The target is a bacterial DNA-binding protein of the MmcQ/YjbR family.

Target sequence: MARAGRCRCRPGRVQAGCRVSARGSPPLDRALVNLSTARRLALSLPDVTEEDHHGRPSFRVRGRIFATVPDQEHLNIFIEPMDVDGVVRLDPDVFAPVMWGQEVKGVRVHLPRASSVMVRDLLTAAWRRKAPKRGR

Starting nanobody, numbered sequentially along the chain: EVQLLESGGGLVQPGGSLRLSCAASGRPISKLTTAWFRQAPGKERELVSEILTKTFSIYADSVKGRFTISRDNSKNTLYLQMNSLKPEDTAVYYCNALEKRRDGIVEYWGQGTLVTVSS

Modelled complex:
Amino acid sequence: MARAGRCRCRPGRVQAGCRVSARGSPPLDRALVNLSTARRLALSLPDVTEEDHHGRPSFRVRGRIFATVPDQEHLNIFIEPMDVDGVVRLDPDVFAPVMWGQEVKGVRVHLPRASSVMVRDLLTAAWRRKAPKRGR
Amino acid sequence: EVQLLESGGGLVQPGGSLRLSCAASGRPISKLTTAWFRQAPGKERELVSEILTKTFSIYADSVKGRFTISRDNSKNTLYLQMNSLKPEDTAVYYCNALEKRRDGIVEYWGQGTLVTVSS
Repeated sequence: MARAGRCRCRPGRVQAGCRVSARGSPPLDRALVNLSTARRLALSLPDVTEEDHHGRPSFRVRGRIFATVPDQEHLNIFIEPMDVDGVVRLDPDVFAPVMWGQEVKGVRVHLPRASSVMVRDLLTAAWRRKAPKRGR
Repeated sequence: EVQLLESGGGLVQPGGSLRLSCAASGRPISKLTTAWFRQAPGKERELVSEILTKTFSIYADSVKGRFTISRDNSKNTLYLQMNSLKPEDTAVYYCNALEKRRDGIVEYWGQGTLVTVSS
């Protein structure tokens, strides 16, 4: 059967494969990445706080900003500056550099065209860059 | 342990208005991020609006200018004021809340309230 893995667990890989949405879980939106989804990805990382930054959310680990929200369609993610050009080249319709003066600070993501996998990976990378080494 | 209960749905003519309410219990709504989602028949659930800060809320393009999200912390209630309703707004509307924990988030959903916009 080509469609194993409905409410059963997928053998061999992930835990019991089942993503147990405990309770009160209506159907999830899988079609698009929006700010609500991106925010959920950021807040799922350990020790993340969300704080007001000029009237918009900022996502921080131990007080250090790793992502900010310039408007409802974009997310600024502060990955290693040397990685920014490579990310932008992957898809210039989705990614653009964040510049402060002449300094590259990170990547701006156009959320409606981004994949959730890529947003999660970028958020994790930026978070790891700012997280304490022994704090995981 | 957060429970969300929506109300205010019903049948309304195009151009009409409704106000949805979502009463929260278990935690103060001021400690949660709150949103409205909707699911039309045969379609995937979509975000309608979410309150992110005291001065920043987001809206789906299809409802901007017609819908307004708000909350009253003293009544522990989230609202959605829907004006200039159209047949394409017909959907089950769900209240949503996020609670930040040290190791992630917990997401809560209400059971939904049906809004039907029909002539």

Nothing here has been assayed: every structure and every effect on binding is a model's prediction.

## Design 1: positions 96 and 98

Q: Is N96→Y with L98→E, both in CDR3, expected to enhance or reduce affinity?

A: It is expected to reduce it. Y96 keeps the hydrogen bond to target R40, and E98 replaces packing on R40 with salt bridges to target R39 and R40. Those charges look well matched, but the pose shifts, separating binder T33 from R39 and binder L47 from target S36. The starting design remains the template.

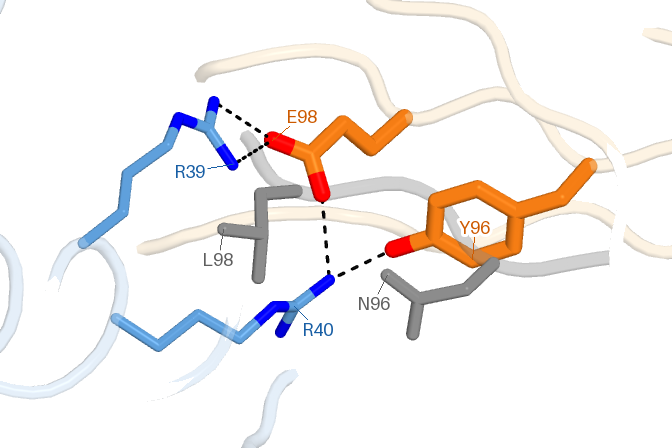
N96→Y and L98→E beside target R39 and R40, with old side chains gray, new ones orange and target residues blue. Dashes in these pictures mark polar contacts in a single prediction; a bond that most other predictions lack is treated as absent in the text.

## Design 2: position 33

Q: Is the T33→V variant, in CDR1, predicted to bind more strongly or more weakly than the template?

A: More strongly. Valine resembles threonine in shape but has no hydroxyl, so it packs on target R39 without the hydrogen bond. The pose shifts and the backbone of binder I51 bonds to R39, which may explain why the hydroxyl is dispensable. V33 enters the template.

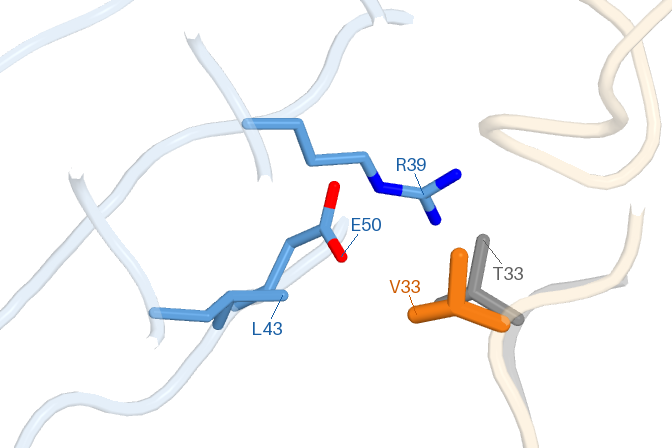
T33→V with target R39, L43 and E50, the old binder overlaid on the new pose.

## Design 3: position 104

Q: Should we expect G104→R in CDR3 to boost binding?

A: No, expect a steep decline. The glycine only grazes target L43 and S44, and the variant cannot be placed reliably on the target, so contacts offer no explanation. The template stands.

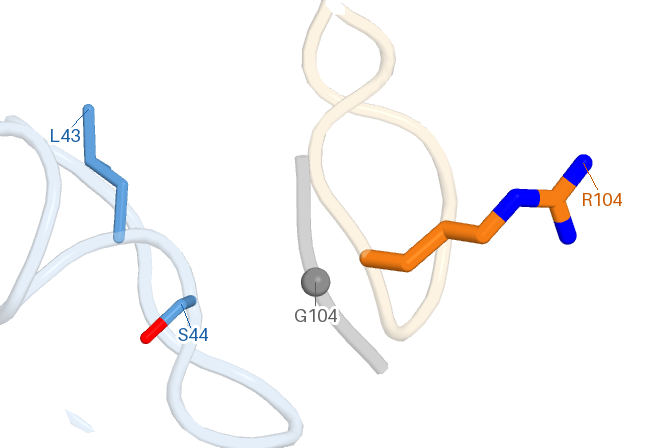
G104→R near target L43 and S44.

## Design 4: positions 33 and 56

Q: Which label fits the prediction for V33→G with F56→W: beneficial, detrimental or neutral?

A: Beneficial. G33 gives up nearly all contact with target R39. In CDR2, the larger W56 keeps phenylalanine's contacts with target L35, R56, P57, D71 and Q72, and adds V69 as the pose shifts. Either extra room at 33 or broader packing at 56 could be responsible. Both substitutions enter the template.

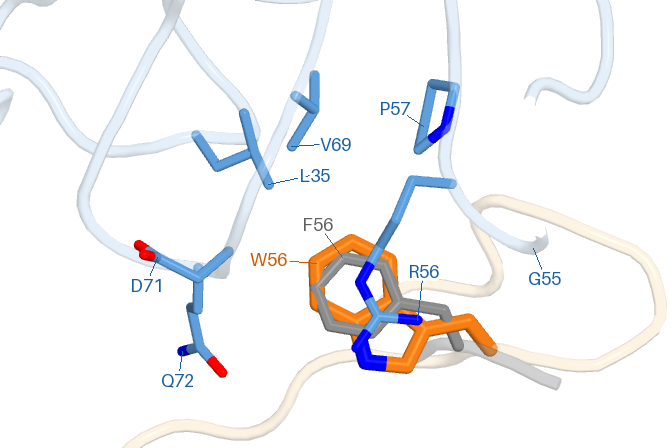
F56→W among target L35, R56, P57, V69, D71 and Q72.

## Design 5: position 28

Q: Is P28→T in CDR1 expected to raise or lower affinity?

A: Neither. Proline and threonine both lack lasting contact with the target, so there is probably little to gain or lose. The template keeps P28.

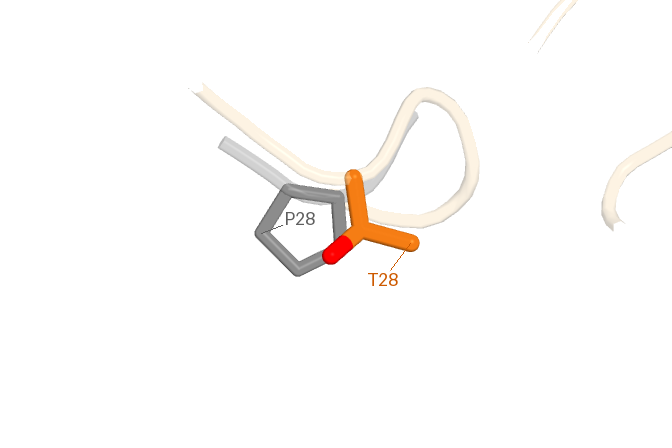
P28→T, with no target residue near enough to draw.

## Design 6: positions 96 and 106

Q: Does N96→Q with V106→T make a stronger or weaker predicted binder than the template?

A: Weaker. Q96 still hydrogen-bonds to target R40, and CDR3 position 106 makes no regular contact either way. The pose shifts, perhaps to fit glutamine's extra carbon, but the contacts do not identify a cause. Neither substitution is kept.

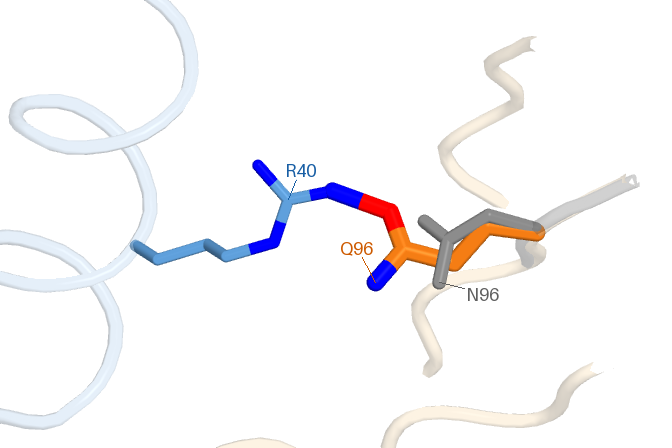
N96→Q beside target R40, the old binder overlaid on the new pose.

## Design 7: positions 56 and 104

Q: Is W56→F with G104→R likely to boost binding?

A: No, expect about the same. F56 reaches everything tryptophan does, including target V69, while R104 only brushes target L43 and S44. Elsewhere, the backbone of binder L52 bonds to target R39, and binder D103 leaves the like-charged target D47 and rests on P46, but binder T53 stops packing on target R56.

Arginine at 104 is thus tolerated here, unlike in design 3, so its effect seems to depend on the surrounding sequence. The template is unchanged.

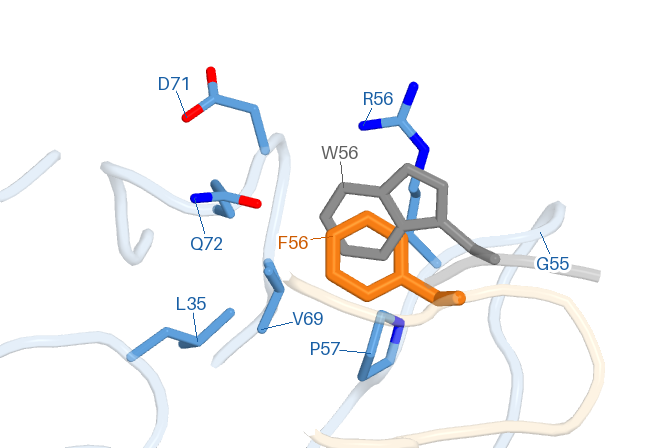
W56→F among target L35, R56, P57, V69, D71 and Q72.

## Design 8: positions 50 and 55

Q: Is E50→W with T55→Y, both in CDR2, predicted to be beneficial, detrimental or neutral?

A: Strongly detrimental, and no dependable pose emerges. In the template, binder E50 hydrogen-bonds to target S36 and forms salt bridges with R39 and R40, while binder T55 only skims target G55. Replacing that acid with a bulky, uncharged ring is the likelier cause, although tyrosine may contribute. Both are discarded.

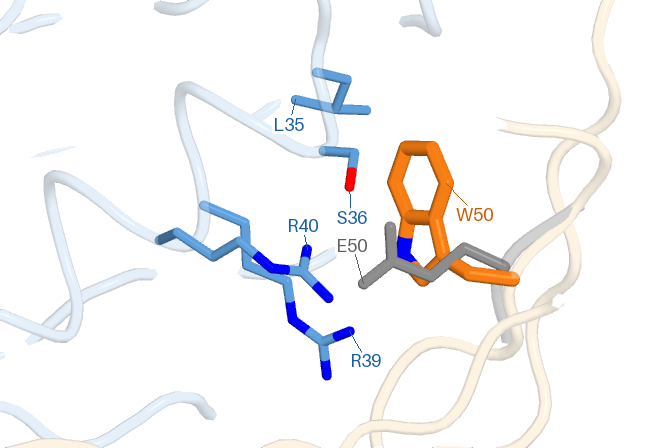
E50→W overlaid on the earlier pose, with target L35, S36, R39 and R40.

## Design 9: positions 53 and 55

Q: Is T53→V with T55→I in CDR2 expected to enhance or reduce affinity?

A: It is expected to reduce it sharply. T53 hydrogen-bonds to the backbone of target G55 and packs on R56 and P57. Valine cannot make that bond and sits against target E50, E51, D52 and P57, a mostly acidic patch. I55 makes no lasting contact, and binder W56 loses target Q72. Unlike at 33, the hydroxyl at 53 may help position its loop. The template keeps both threonines.

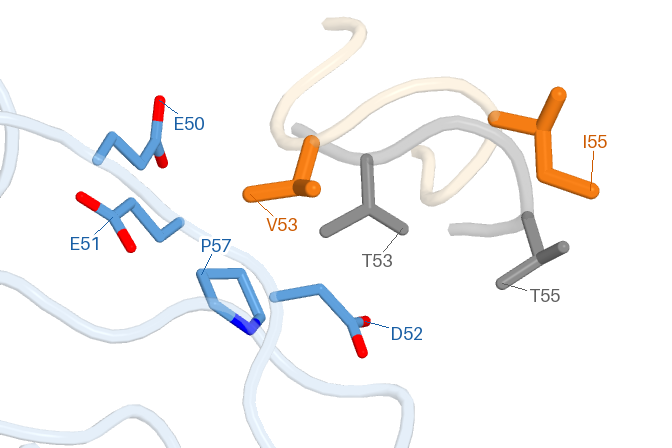
T53→V and T55→I with target E50, E51, D52 and P57, the old binder overlaid on the new pose.

## Design 10: positions 33 and 56

Q: Is the variant with G33→Y and W56→F modelled as stronger or weaker than the template?

A: Weaker. Y33 gains packing on target R39, L43 and E50, but the pose shifts and F56 misses target L35 and V69. Phenylalanine reaches both in design 7, so the bulky tyrosine may be pushing CDR2 out of place. Neither substitution is kept.

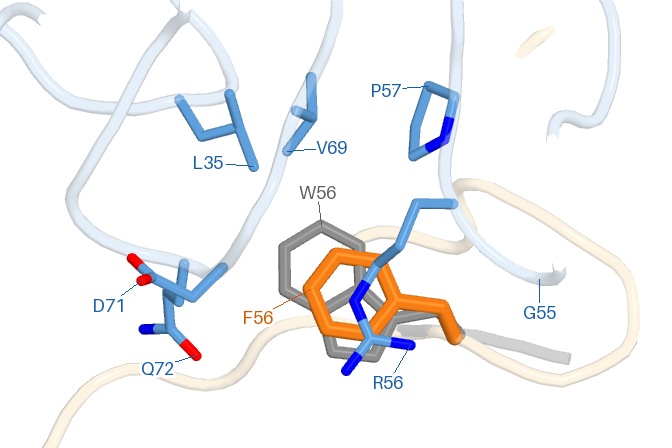
W56→F with target L35, R56, P57, V69, D71 and Q72, the old binder overlaid on the new pose.

## Design 11: positions 98 and 107

Q: Should we expect L98→T with E107→D in CDR3 to boost binding?

A: No, expect a large decline. T98 trades leucine's packing on target R39 and R40 for a hydrogen bond to R40, while the shorter D107 keeps its salt bridge to R40. Binder I51 and L52 also lose contacts with R39. Together with design 1, this suggests that 98 should be nonpolar, though neither design changes it alone. The template stands.

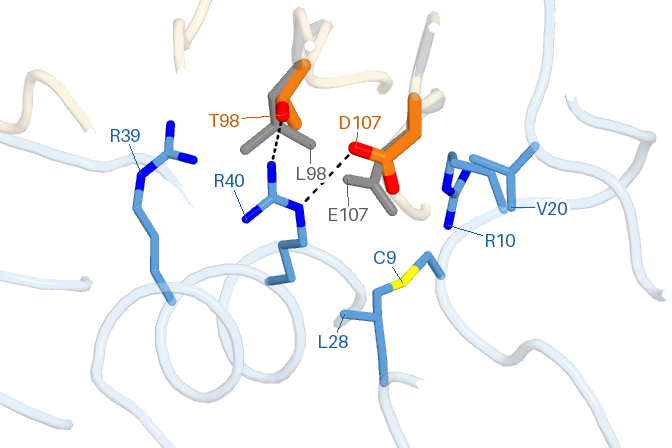
L98→T and E107→D with target residues including R39 and R40, the old binder overlaid on the new pose.

## Design 12: position 106

Q: Which predicted label suits V106→I: beneficial, detrimental or neutral?

A: Neutral. Neither side chain stays in contact with the target, so the added carbon probably has nothing to engage. The template keeps V106.

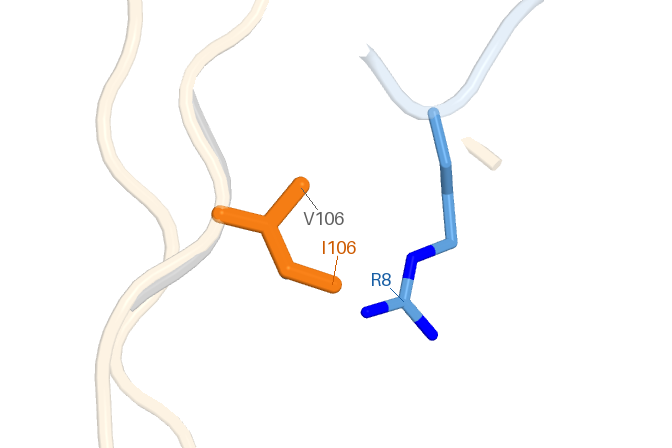
V106→I near target R8, the old binder overlaid on the new pose.

## Design 13: positions 56 and 98

Q: Is W56→F with L98→F expected to raise or lower affinity?

A: It is expected to raise it. F56 preserves tryptophan's contacts. F98 keeps the packing on target R39 and R40 and extends it to L43. A flat ring suits both arginine side chains and leucine, making F98 the likelier contributor, though it is not tested alone. Binder T55 also gains a hydrogen bond to the backbone of target G55, and binder D103 moves clear of target D47. Both substitutions enter the template.

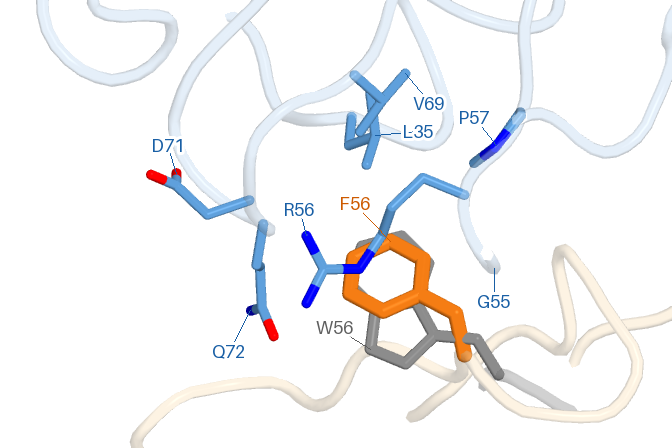
W56→F against target L35, R56, P57, V69, D71 and Q72.

## Design 14: positions 53 and 100

Q: Does T53→E with K100→V give a stronger or weaker predicted binder than the template?

A: Weaker. E53 brings a negative charge close to target E50 and D52, and binder positions 53 and 55 both lose their bonds to target G55. In CDR3, K100 hydrogen-bonds to the backbone of target L43 and L45 and packs on L43 and V48, whereas valine keeps only the L43 packing. Either change could account for the decline, and neither is kept.

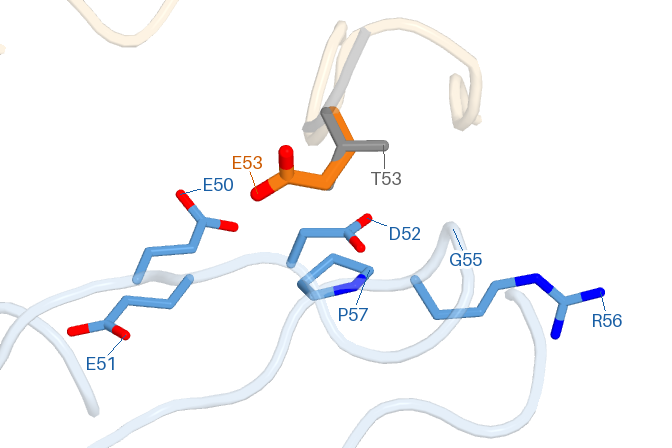
T53→E with target E50, E51, D52, G55, R56 and P57, the old binder overlaid on the new pose.

## Design 15: position 96

Q: Is N96→R likely to boost binding?

A: No, expect a severe drop. The hydrogen bond to target R40 gives way to a positive charge beside target R39. The pose shifts, binder E50 loses its salt bridge to R40, and binder T53 loses target G55 and R56. Repulsion and bulk probably both matter, since the designs with uncharged but larger tyrosine or glutamine here also decline. N96 stays.

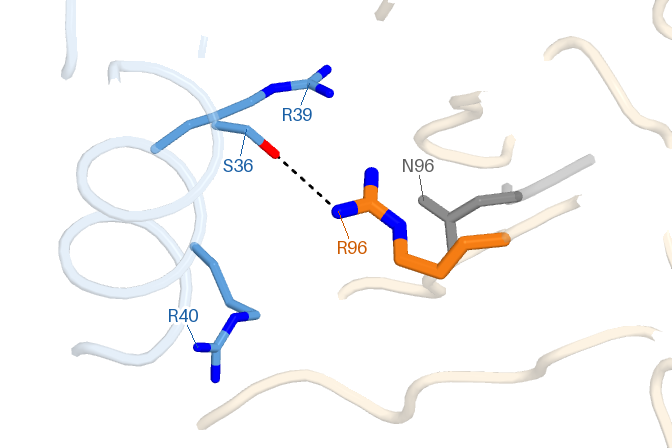
N96→R beside target S36, R39 and R40.

## Design 16: position 102

Q: Is R102→Y in CDR3 predicted to be beneficial, detrimental or neutral?

A: Neutral. Tyrosine gives up the salt bridge to target D47 but packs on P46 and D47, and the backbone-to-backbone bond with D47 survives. As the pose shifts, binder G104 adds a backbone bond to target S44. Gains and losses appear to cancel, and R102 stays.

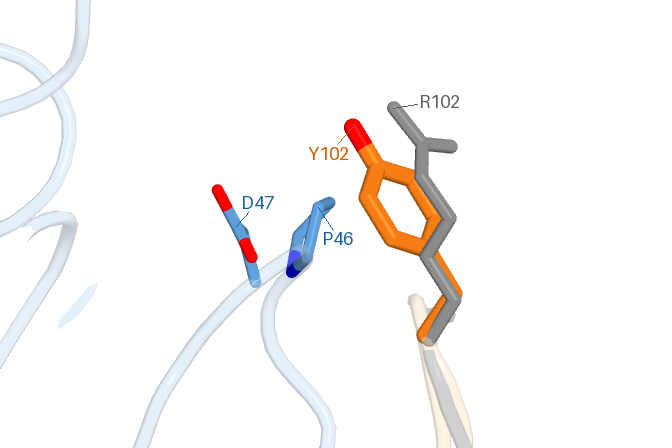
R102→Y with target P46 and D47, the old binder overlaid on the new pose.

## Design 17: positions 52 and 100

Q: Is L52→W with K100→V expected to enhance or reduce affinity?

A: It is expected to reduce it. In CDR2, W52 keeps leucine's contacts with target L35, R39 and P57 and adds target E50, F59 and V69. But the pose shifts, and although binder S57 gains a backbone bond to target Q72, binder I51 and T53 lose their hydrogen bonds. V100 again lacks lysine's bonds to the target backbone. Broader packing apparently fails to repay these losses, and neither substitution is kept.

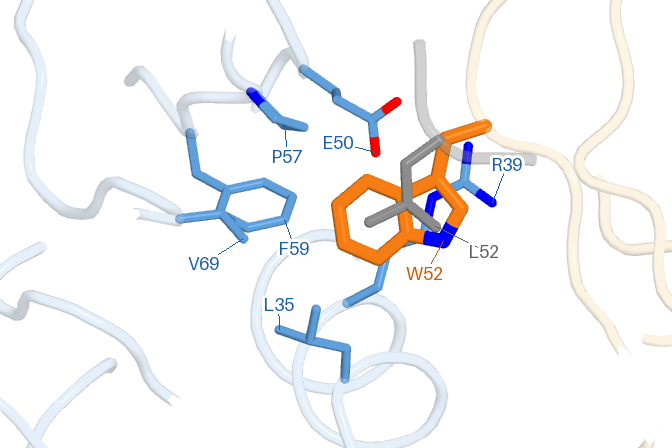
L52→W among target L35, R39, E50, P57, F59 and V69.

## What the predictions favor

The best overall is design 13, with a confidently modelled interface and predicted binding far better than the start. Its net changes are T33→G and L98→F.

Final sequence: EVQLLESGGGLVQPGGSLRLSCAASGRPISKLGTAWFRQAPGKERELVSEILTKTFSIYADSVKGRFTISRDNSKNTLYLQMNSLKPEDTAVYYCNAFEKRRDGIVEYWGQGTLVTVSS

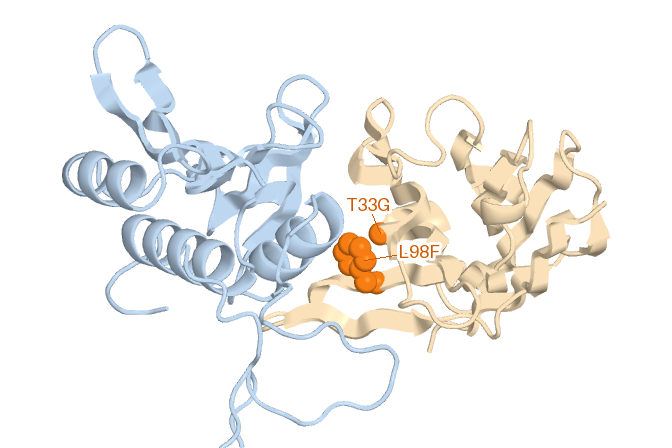
The final complex, with the target pale blue, the binder pale orange and the changed positions as orange spheres.

The predictions favor a binder built around the target helix bearing R39 and R40. They favor acids at binder 50 and 107 to pair with these arginines, a compact asparagine at 96 to bond to R40, and a nonpolar ring at 98 to cover both and reach L43. Position 33 does best kept small.

In CDR2, they favor leucine at 52 and an aromatic residue at 56 against target L35 and P57, with threonines at 53 and 55 bonding to the backbone of target G55. In CDR3, lysine at 100 reaches the target backbone at the helix's end, while 102 accepts arginine or tyrosine. Binder positions 28 and 106 offer little.

The clearest thing to avoid is arginine at 96. Paired substitutions also argue, less directly, against bulky rings at 33, 50 and 52, polar residues at 98, and valine or an acid at 53. Extra contacts are a poor guide when they displace the ones already holding the pose.